# Side-chain substitutions in an antibody Fv against isomaltosyltransferase

A lone tryptophan stands out among the mostly small or polar residues of this site on isomaltosyltransferase (ctsY) from Sporosarcina globispora. All structures and binding effects described here are model predictions, not experimental findings.

Target sequence: VEYEAEFGVQSGVSTNTNHAGYTGTGFVDGFETLGDNVAFDVSVKAAGTYTMKVRYSSGAGNGSRAIYVNNTKVTDLALPQTTSWDTWGTATFSVSLSTGLNTVKVSYDGTSSLGINFDNIAIV

Starting Fv: VH: EVQLVESGGGLVQPGRSLRLSCAASGFTFDDYAIHWVRLAPGKGLEWVSGISSDSGSIGYADSVKGRFTISRDNAKNSLYLQMNSLRAEDTALYYCAKDQWHWKESYAFDVWGQGTTVTVSS VL: QSVVTQPPSASGSLGQSVTISCTGTSSDVGGYNFVSWYQQHPGKAPKLMIFYVSKRPSGVPDRFSGSKSGNTASLTVSGLQAEDEADYYCSSYAGSNLVFGGGTKLTVL

Here is the predicted structure of the unmutated complex.
């Protein structure tokens, strides 16, 4: 199941379409201020460890974003440089999810770096 | 202090060429997109051209496409505008302006130079 | 070519609020979140007041605010002061270029 960034709950960020290759109706950029984020309600039928992936573009270098699940930081997800801002990469992480609804957040925090274009997040 | 200083303006006849320069200081020039914006009497501000930090993305206003060429030399902290086939409507004060976001475009300019005047007349 | 329209003038009394509009299309103001506002005093370079529709650069007073609805962006200046008298320009990304509005002369009465 894919969760498009433009349909997440956006805080400090906005949807744009000025670069090519996004899925859905756009991508999210504007990660500038600490705490800027996109949040998703991710529902699973069983508690357990899941692999999730982020589709992104990082044209200026190796970026990173913090991942929070239910308000607890899980990782600082590395987002290796993409060939261009119109080229998209995928980064994966493991996360423990509870049965039912989980809030998953892609956030710019004190350990995050660079601007990125954020397209979607998905359970692998 | 963050500064941009334009030079190379002057009076030229239509059909001739000029090359504008913009010297940057006080910030890491390589990290930012830089743009040319002009102010013409009675017409207000007009975006002319922009270039990304690595020169990988370049844009031109329709009014200057094919005539103007933007470039940068990151080793010299310098931005250039080669203006060929100049027309009377290119008469303006030309500003160099810095995109305010590090590495990524915002299309918002936080630092401007004082401008250099280009006058195109017979 | 995209066209972005501002009123040529606006006015308000000291201490009051004024709103300046910036109307474009779905291909610019309505289509992207790259809208900015600049203040320009005579003989001076433009100063960035608002970017990304509603964000304020460090050092810009919070009495300056930006918003948009549909194809129209707005700059609101509250608590008008004499130094707010200037020309104001909006700008928007427009797909392949950036466009500026024609400017609004704000007079403080």
């Amino acid at each position: 199941v894919e969760y498009e960034a433009e349909f997440g709950v956006q805080s400090g960020v906005s949807t744009n379409t000025n670069h090519a290759g996004y899925t859905g109706t756009g991508f999210v950029d504007g990660f500038e201020t600490l705490g800027d984020n996109v949040a998703f309600d991710v529902s699973v039928k069983a508690a357990g460890t899941y692999t999730m992936k982020v589709r992104y573009s990082s044209g200026a270098g190796n970026g990173s974003r913090a991942i929070y699940v239910n308000n607890t930081k899980v990782t600082d997800l590395a987002l290796p440089q993409t060939t261009s801002w119109d080229t998209w990469g995928t980064a994966t992480f493991s996360v423990s999810l509870s049965t039912g609804l989980n809030t998953v957040k892609v956030s710019y925090d004190g350990t995050s770096s660079l601007g990125i274009n954020f397209d979607n997040i998905a359970i692998v | 202090e963050v500064q941009l200083v334009e030079s190379g303006g002057g009076l030229v006849q239509p059909g001739r060429s000029l090359r504008l320069s913009c010297a940057a200081s006080g910030f890491t020039f390589d990290d930012y997109a830089i743009h040319w914006v002009r102010l013409a009497p009675g017409k207000g501000l007009e975006w002319v051209s922009g270039i990304s930090s690595d020169s990988g993305s370049i844009g031109y206003a329709d009014s200057v496409k094919g005539r103007f060429t933007i470039s940068r030399d990151n080793a010299k902290n310098s931005l250039y505008l080669q203006m060929n086939s100049l027309r009377a409507e290119d008469t303006a004060l030309y500003y160099c302006a810095k995109d305010q976001w590090h590495w990524k475009e915002s299309y918002a300019f936080d630092v401007w130079g004082q401008g250099t005047t280009v006058t195109v007349s017979s | 070519q995209s066209v972005v329209t501002q009123p040529p003038s606006a006015s308000g009394s000291l201490g009051q609020s004024v709103t300046i509009s910036c109307t474009g299309t779905s291909s610019d103001v309505g289509g992207y979140n790259f809208v900015s506002w600049y203040q320009q005093h005579p003989g001076k370079a433009p100063k960035l007041m608002i970017f990304y529709v509603s964000k304020r650069p460090s050092g810009v007073p919070d009495r300056f605010s930006g918003s948009k609805s549909g194809n129209t962006a707005s700059l609101t200046v509250s608590g008008l002061q004499a130094e707010d008298e200037a020309d104001y320009y909006c700008s928007s990304y427009a797909g392949s270029n950036l466009v500026f509005g024609g400017g609004t002369k704000l007079t403080v009465l």

Binder residues are marked HC (heavy chain) or LC (light chain), and unmarked residues belong to the target. Numbering is sequential along each chain and follows no antibody scheme.

In the starting model, CDR-H3 reaches Asp29, Glu32, Ala60 and Trp85, while the light chain covers much of the stretch from Gly12 to Asn18. Each round modifies the template, the best design so far, and is compared with it.

## Round 1: HC 101 and LC 52

In the presence of HC tryptophan 101 to glutamine and LC tyrosine 52 to threonine, predicted binding appears greatly diminished. In the template, HC Trp101 of CDR-H3 rests against Gly30 and Glu32. LC Tyr52 of CDR-L2 covers Val13, Ser14 and Gly30 and hydrogen-bonds to Asp29 and the Ser14 backbone.

The variant cannot be placed reliably on the target. Lost aromatic surface is a plausible cause, although the substitutions cannot be judged separately. Neither is kept.

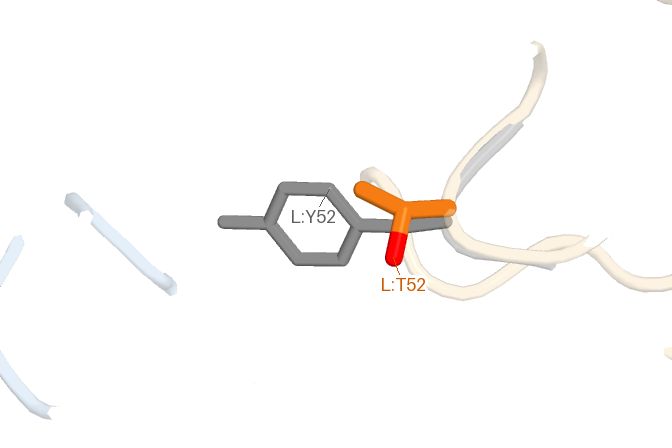
LC tyrosine 52 to threonine, with the old binder overlaid on the new pose, the old side chain gray and the new one orange; target residues, blue in other close-ups, are too distant to draw. Here and below, any dashes link polar atoms that lie close in one sampled model; a bond that most other predictions lack is treated as absent in the text.

## Round 2: LC 34 and LC 51

With LC phenylalanine 34 to tryptophan and LC phenylalanine 51 to arginine, the binder is predicted to be far looser than the template. LC Phe34 of CDR-L1 lies against Asn16 and Asn18, and the framework residue LC Phe51 meets Glu32.

Arginine could in principle pair with that glutamate, yet no dependable binding geometry emerges. The larger indole may crowd the asparagines, or the framework ring may be needed for packing. The template stands.

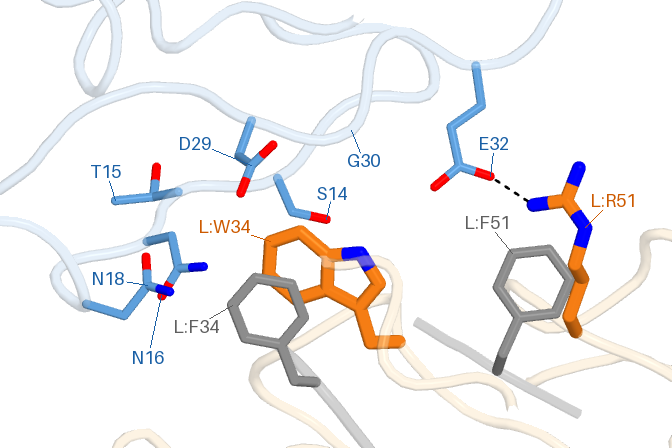
LC phenylalanine 34 to tryptophan and LC phenylalanine 51 to arginine, with target residues including Asn16, Asn18, Asp29 and Glu32.

## Round 3: HC 103 and LC 34

Once HC tryptophan 103 to arginine and LC phenylalanine 34 to tyrosine are introduced, the Fv is predicted to bind slightly more tightly. HC Arg103 in CDR-H3 preserves the contact with Ala60 and adds a hydrogen bond to its backbone. LC Tyr34 still lies against Asn16 and Asn18, now reaches Asp29, and hydrogen-bonds to each.

A hydroxyl plausibly suits this polar patch, although the share due to each substitution is unknown. HC Glu105 loses its contacts with Asn18 and His19, which may limit the gain. Both substitutions enter the template.

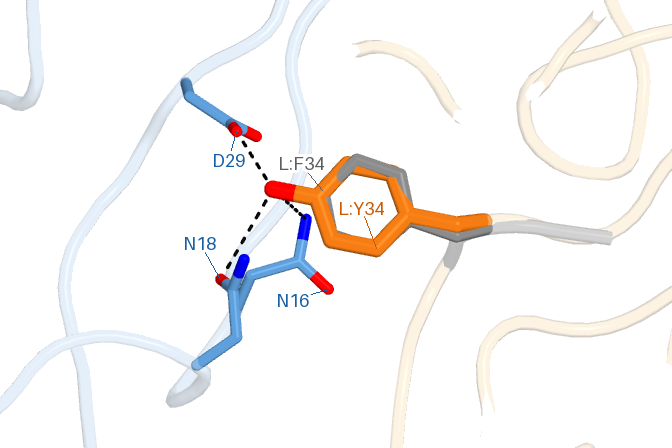
LC phenylalanine 34 to tyrosine, with target Asn16, Asn18 and Asp29.

## Round 4: LC 33

Assuming the binder acquires LC asparagine 33 to isoleucine, the complex is expected to be much less stable. LC Asn33 in CDR-L1 sits against Ser14 and hydrogen-bonds to the Thr15 backbone, while its own backbone bonds to Asn16.

With isoleucine, the model finds no convincing placement. A branched hydrocarbon side chain cannot hydrogen-bond to the target strand, which probably accounts for the loss. The template keeps asparagine.

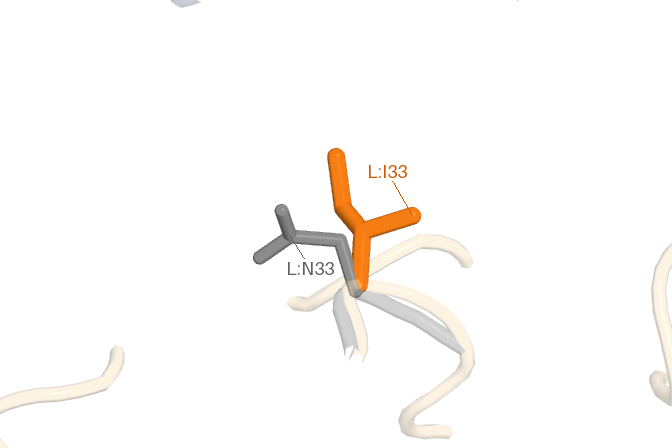
LC asparagine 33 to isoleucine, with the old binder overlaid on the new pose and no target residue near enough to draw.

## Round 5: HC 103 and LC 34

The prediction for HC arginine 103 to serine with LC tyrosine 34 to phenylalanine is a large loss of binding. Serine may be too short to cover Ala60, and phenylalanine lacks the hydroxyl that serves Asn16, Asn18 and Asp29.

The variant's orientation is too uncertain to assign contacts. Because the starting design docks with LC Phe34, the missing hydroxyl seems unlikely to be the whole explanation. Both substitutions are dropped.

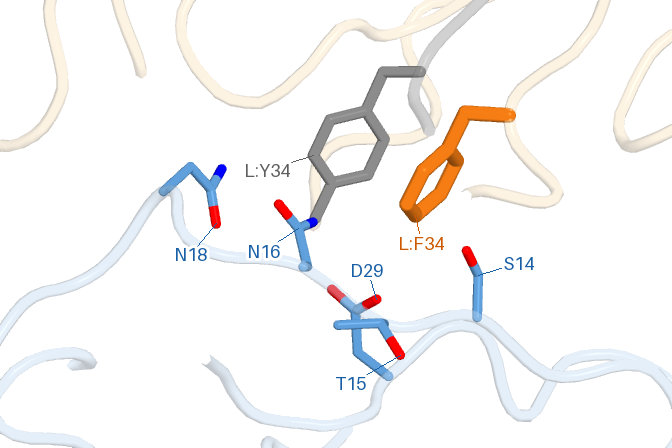
LC tyrosine 34 to phenylalanine, with target Ser14, Thr15, Asn16, Asn18 and Asp29.

## Round 6: HC 104 and LC 34

In the presence of HC lysine 104 to glutamine and LC tyrosine 34 to phenylalanine, modelled binding appears sharply reduced. HC Lys104 of CDR-H3 forms a salt bridge with Asp29, hydrogen-bonds to Asn117 and lies along Trp85 and Gly115.

The pair removes both a positive charge and a hydroxyl from around Asp29, which may explain why no well-defined complex results. The template is unchanged.

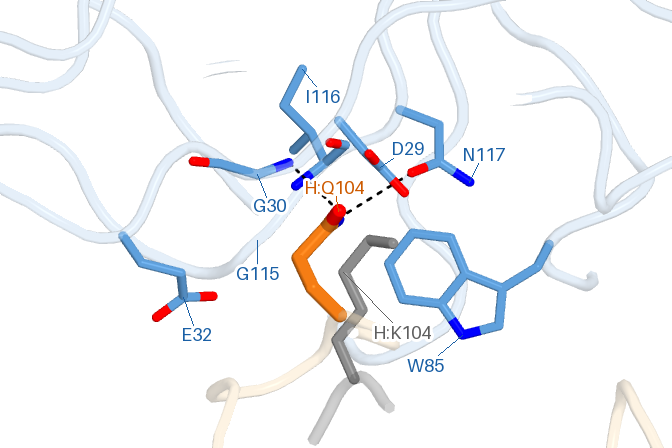
HC lysine 104 to glutamine, with target residues including Asp29, Trp85, Gly115 and Asn117.

## Round 7: LC 34 and LC 52

With LC tyrosine 34 to phenylalanine and LC tyrosine 52 to alanine, the binder is computed to be far looser than the template. Both tyrosines hydrogen-bond to Asp29, and LC Tyr52 also engages the backbone of Ser14, Asp29 and Gly30.

Alanine offers neither the ring nor the hydroxyl, and the variant has no reliable position on the target. Disruption of this polar network is the likely cause. Neither substitution is retained.

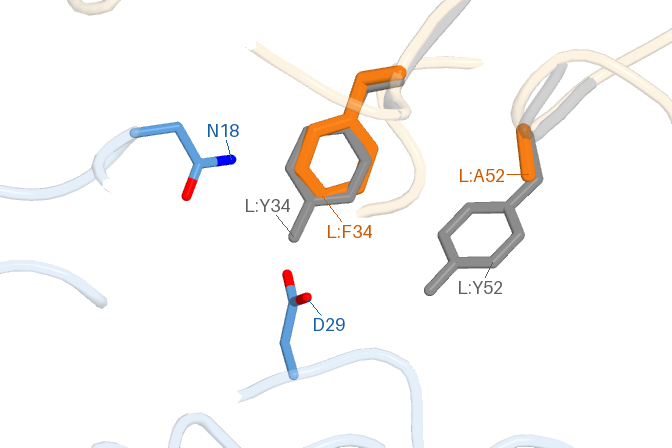
LC tyrosine 52 to alanine and LC tyrosine 34 to phenylalanine, with target Asn18 and Asp29 and the old binder overlaid on the new pose.

## Round 8: HC 53

Once HC serine 53 to glutamine is made, the Fv is predicted to bind about as before. HC Ser53 in CDR-H2 has no persistent contact with the target, and glutamine only grazes Ala60.

Elsewhere, HC Arg103 meets Leu114 and HC Glu105 regains hydrogen bonds to Asn18 and His19, while LC Tyr52 loses its bond to the Gly30 backbone. These shifts bring no clear net benefit, and serine stays.

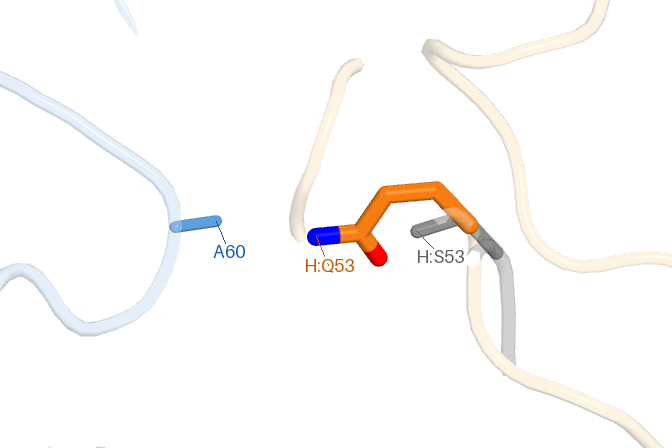
HC serine 53 to glutamine, with target Ala60.

## Round 9: HC 53

Assuming the binder acquires HC serine 53 to tryptophan, the complex is expected to be more stable. The indole reaches Trp85, and the backbone of HC Arg103 gains a hydrogen bond to the same residue.

The new aromatic contact apparently outweighs the loss of the HC Arg103 bond to the Ala60 backbone and of the salt bridge between LC Lys55 and Glu32. HC Trp53 joins the template.

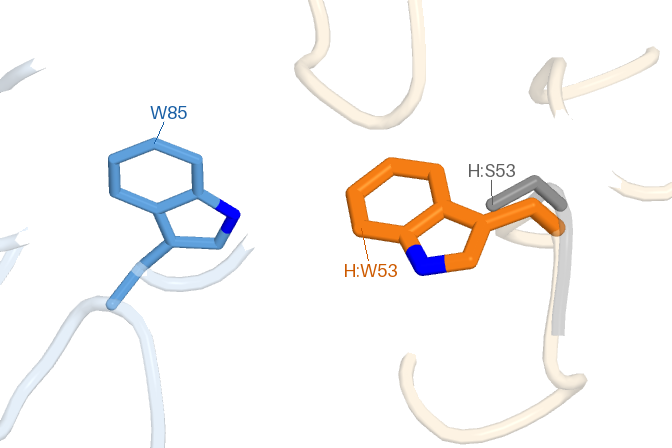
HC serine 53 to tryptophan, with target Trp85.

## Round 10: HC 53 and HC 102

The prediction for HC tryptophan 53 to valine with HC histidine 102 to tryptophan is a loss of binding. Valine gives up Trp85 and merely brushes Ala60. In CDR-H3, HC His102 has only marginal contact with Ala60 and Leu114, and tryptophan does no more than skim Leu114 and Gly115.

The interactions lost in round 9 return, but the HC Arg103 backbone releases Trp85. Reduced engagement of Trp85 is therefore a reasonable explanation. The template stands.

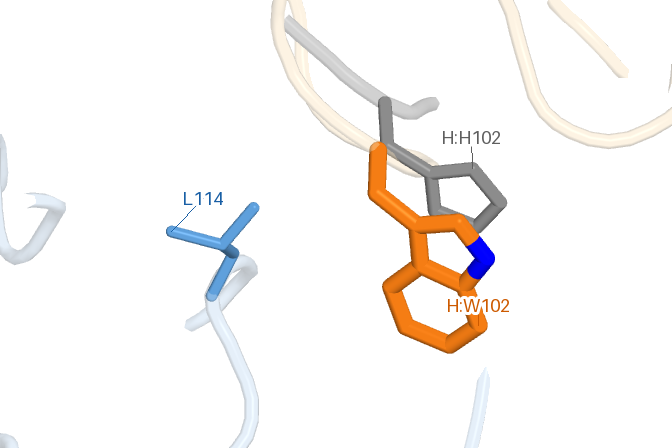
HC histidine 102 to tryptophan, with target Leu114.

## Round 11: HC 102 and LC 52

In the presence of HC histidine 102 to leucine and LC tyrosine 52 to asparagine, computed binding appears greatly diminished. HC Leu102 settles against Leu114, but LC Asn52 scarcely reaches Ser14 and Gly30 and makes none of the tyrosine's hydrogen bonds.

HC Trp53 also shifts from Trp85 to Ala60, and LC Asn33 leaves Ser14. Asparagine is probably too short to stand in for tyrosine, although its effect is not isolated. Neither substitution is kept.

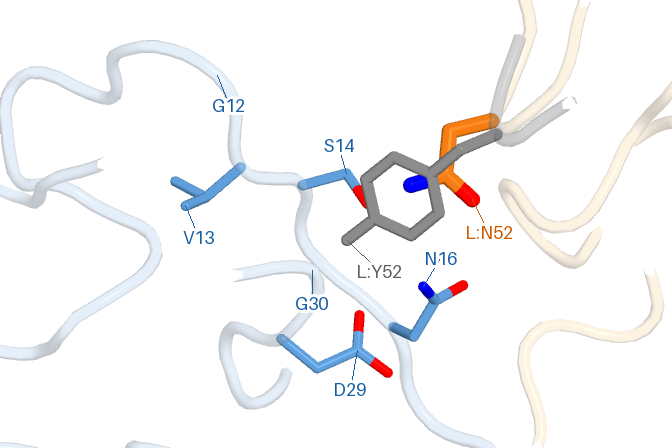
LC tyrosine 52 to asparagine, with target residues including Val13, Ser14, Asp29 and Gly30.

## Round 12: HC 100 and HC 102

With HC glutamine 100 to arginine and HC histidine 102 to tyrosine, the binder is predicted to be tighter than the template. HC Gln100 in CDR-H3 has no lasting target contact, whereas arginine forms a salt bridge with Glu32. HC Tyr102 turns the histidine's glancing approach to Ala60 and Leu114 into full contact.

Charge pairing and nonpolar packing may both contribute, and no contacts are lost elsewhere. Both substitutions are carried forward.

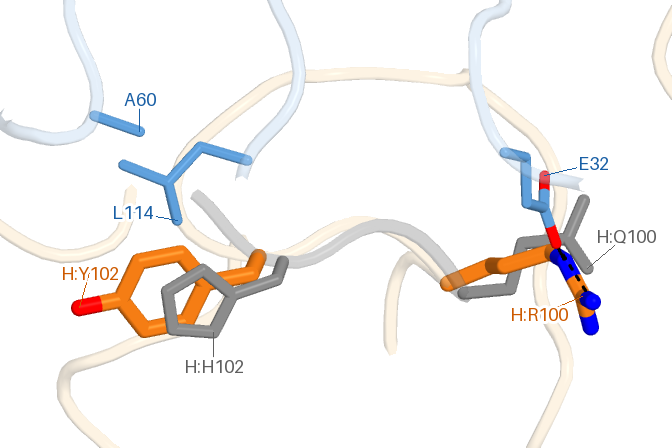
HC histidine 102 to tyrosine and HC glutamine 100 to arginine, with target Glu32, Ala60 and Leu114.

## Round 13: HC 100 and HC 104

Once HC arginine 100 to lysine and HC lysine 104 to isoleucine are introduced, the Fv is predicted to bind far more loosely. The original residues form salt bridges with Glu32 and Asp29, respectively, and the variant yields no trustworthy arrangement.

HC 100 remains positive, whereas isoleucine can neither pair with Asp29 nor hydrogen-bond to Asn117. This points to HC 104, in line with round 6, though neither round tests it alone. The template is unchanged.

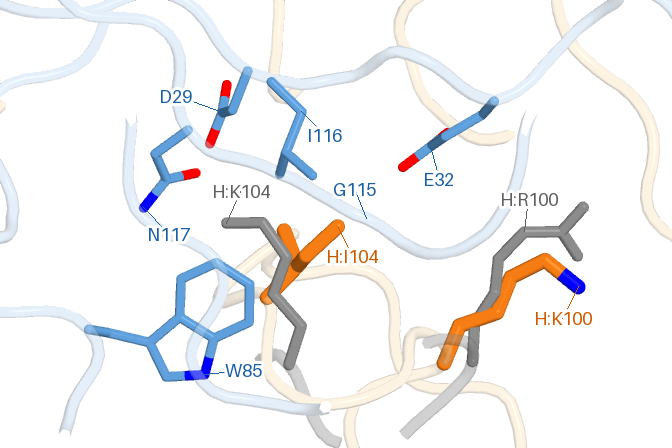
HC lysine 104 to isoleucine and HC arginine 100 to lysine, with target residues including Asp29, Glu32, Trp85 and Asn117.

## Round 14: HC 103

Assuming the binder acquires HC arginine 103 to glutamine, the complex is expected to be less stable. Glutamine keeps both the contact with Ala60 and the backbone hydrogen bond to Trp85, so the contacts do not explain the decline. Loss of positive charge near an acidic site is one possibility. Arginine is retained.

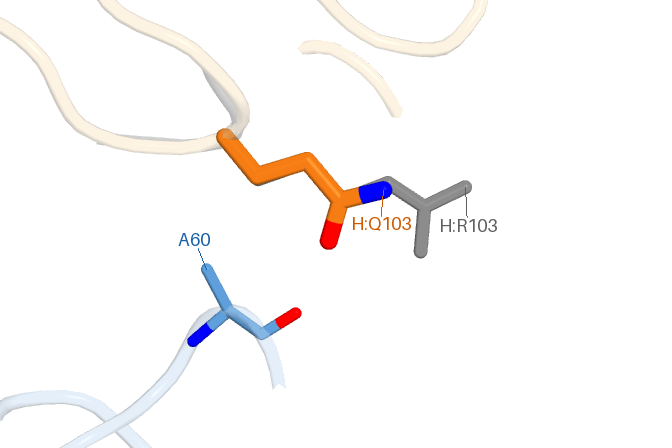
HC arginine 103 to glutamine, with target Ala60.

## Final design and site preferences

The round 12 design is the best overall, with predicted binding far better than that of the start. It carries HC Trp53, HC Arg100, HC Tyr102, HC Arg103 and LC Tyr34, and its interface is modelled with confidence.

Final Fv: VH: EVQLVESGGGLVQPGRSLRLSCAASGFTFDDYAIHWVRLAPGKGLEWVSGISWDSGSIGYADSVKGRFTISRDNAKNSLYLQMNSLRAEDTALYYCAKDRWYRKESYAFDVWGQGTTVTVSS VL: QSVVTQPPSASGSLGQSVTISCTGTSSDVGGYNYVSWYQQHPGKAPKLMIFYVSKRPSGVPDRFSGSKSGNTASLTVSGLQAEDEADYYCSSYAGSNLVFGGGTKLTVL

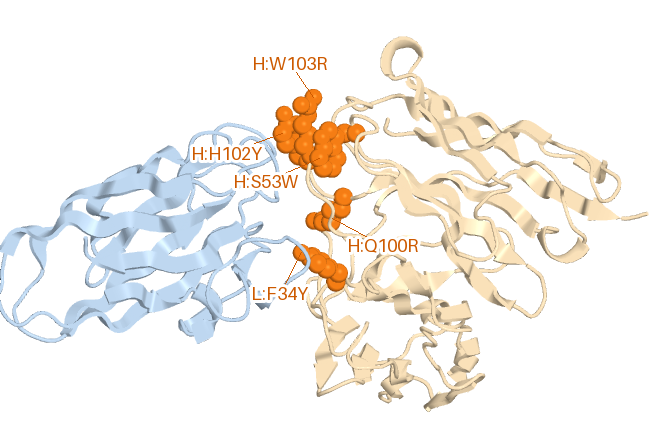
The final complex, with the target pale blue, the binder pale orange and side chains that differ from the start shown as orange spheres.

The predictions favor a polar core around Asp29 and the neighboring Ser14 to Asn16 strand. Lysine at HC 104 supplies the countercharge, tyrosines at LC 34 and LC 52 combine packing with hydrogen bonds, and asparagine at LC 33 engages the target backbone. Around this core, they favor tryptophan at HC 53 against Trp85, arginine at HC 103 beside Ala60 and, as a pair, arginine at HC 100 for Glu32 with tyrosine at HC 102 for Ala60 and Leu114.

Single substitutions argue against isoleucine at LC 33 and glutamine at HC 103. Paired substitutions argue, less directly, against neutralizing HC 104, shrinking LC 52, HC 53 or HC 101, and combining tryptophan at LC 34 with arginine at LC 51.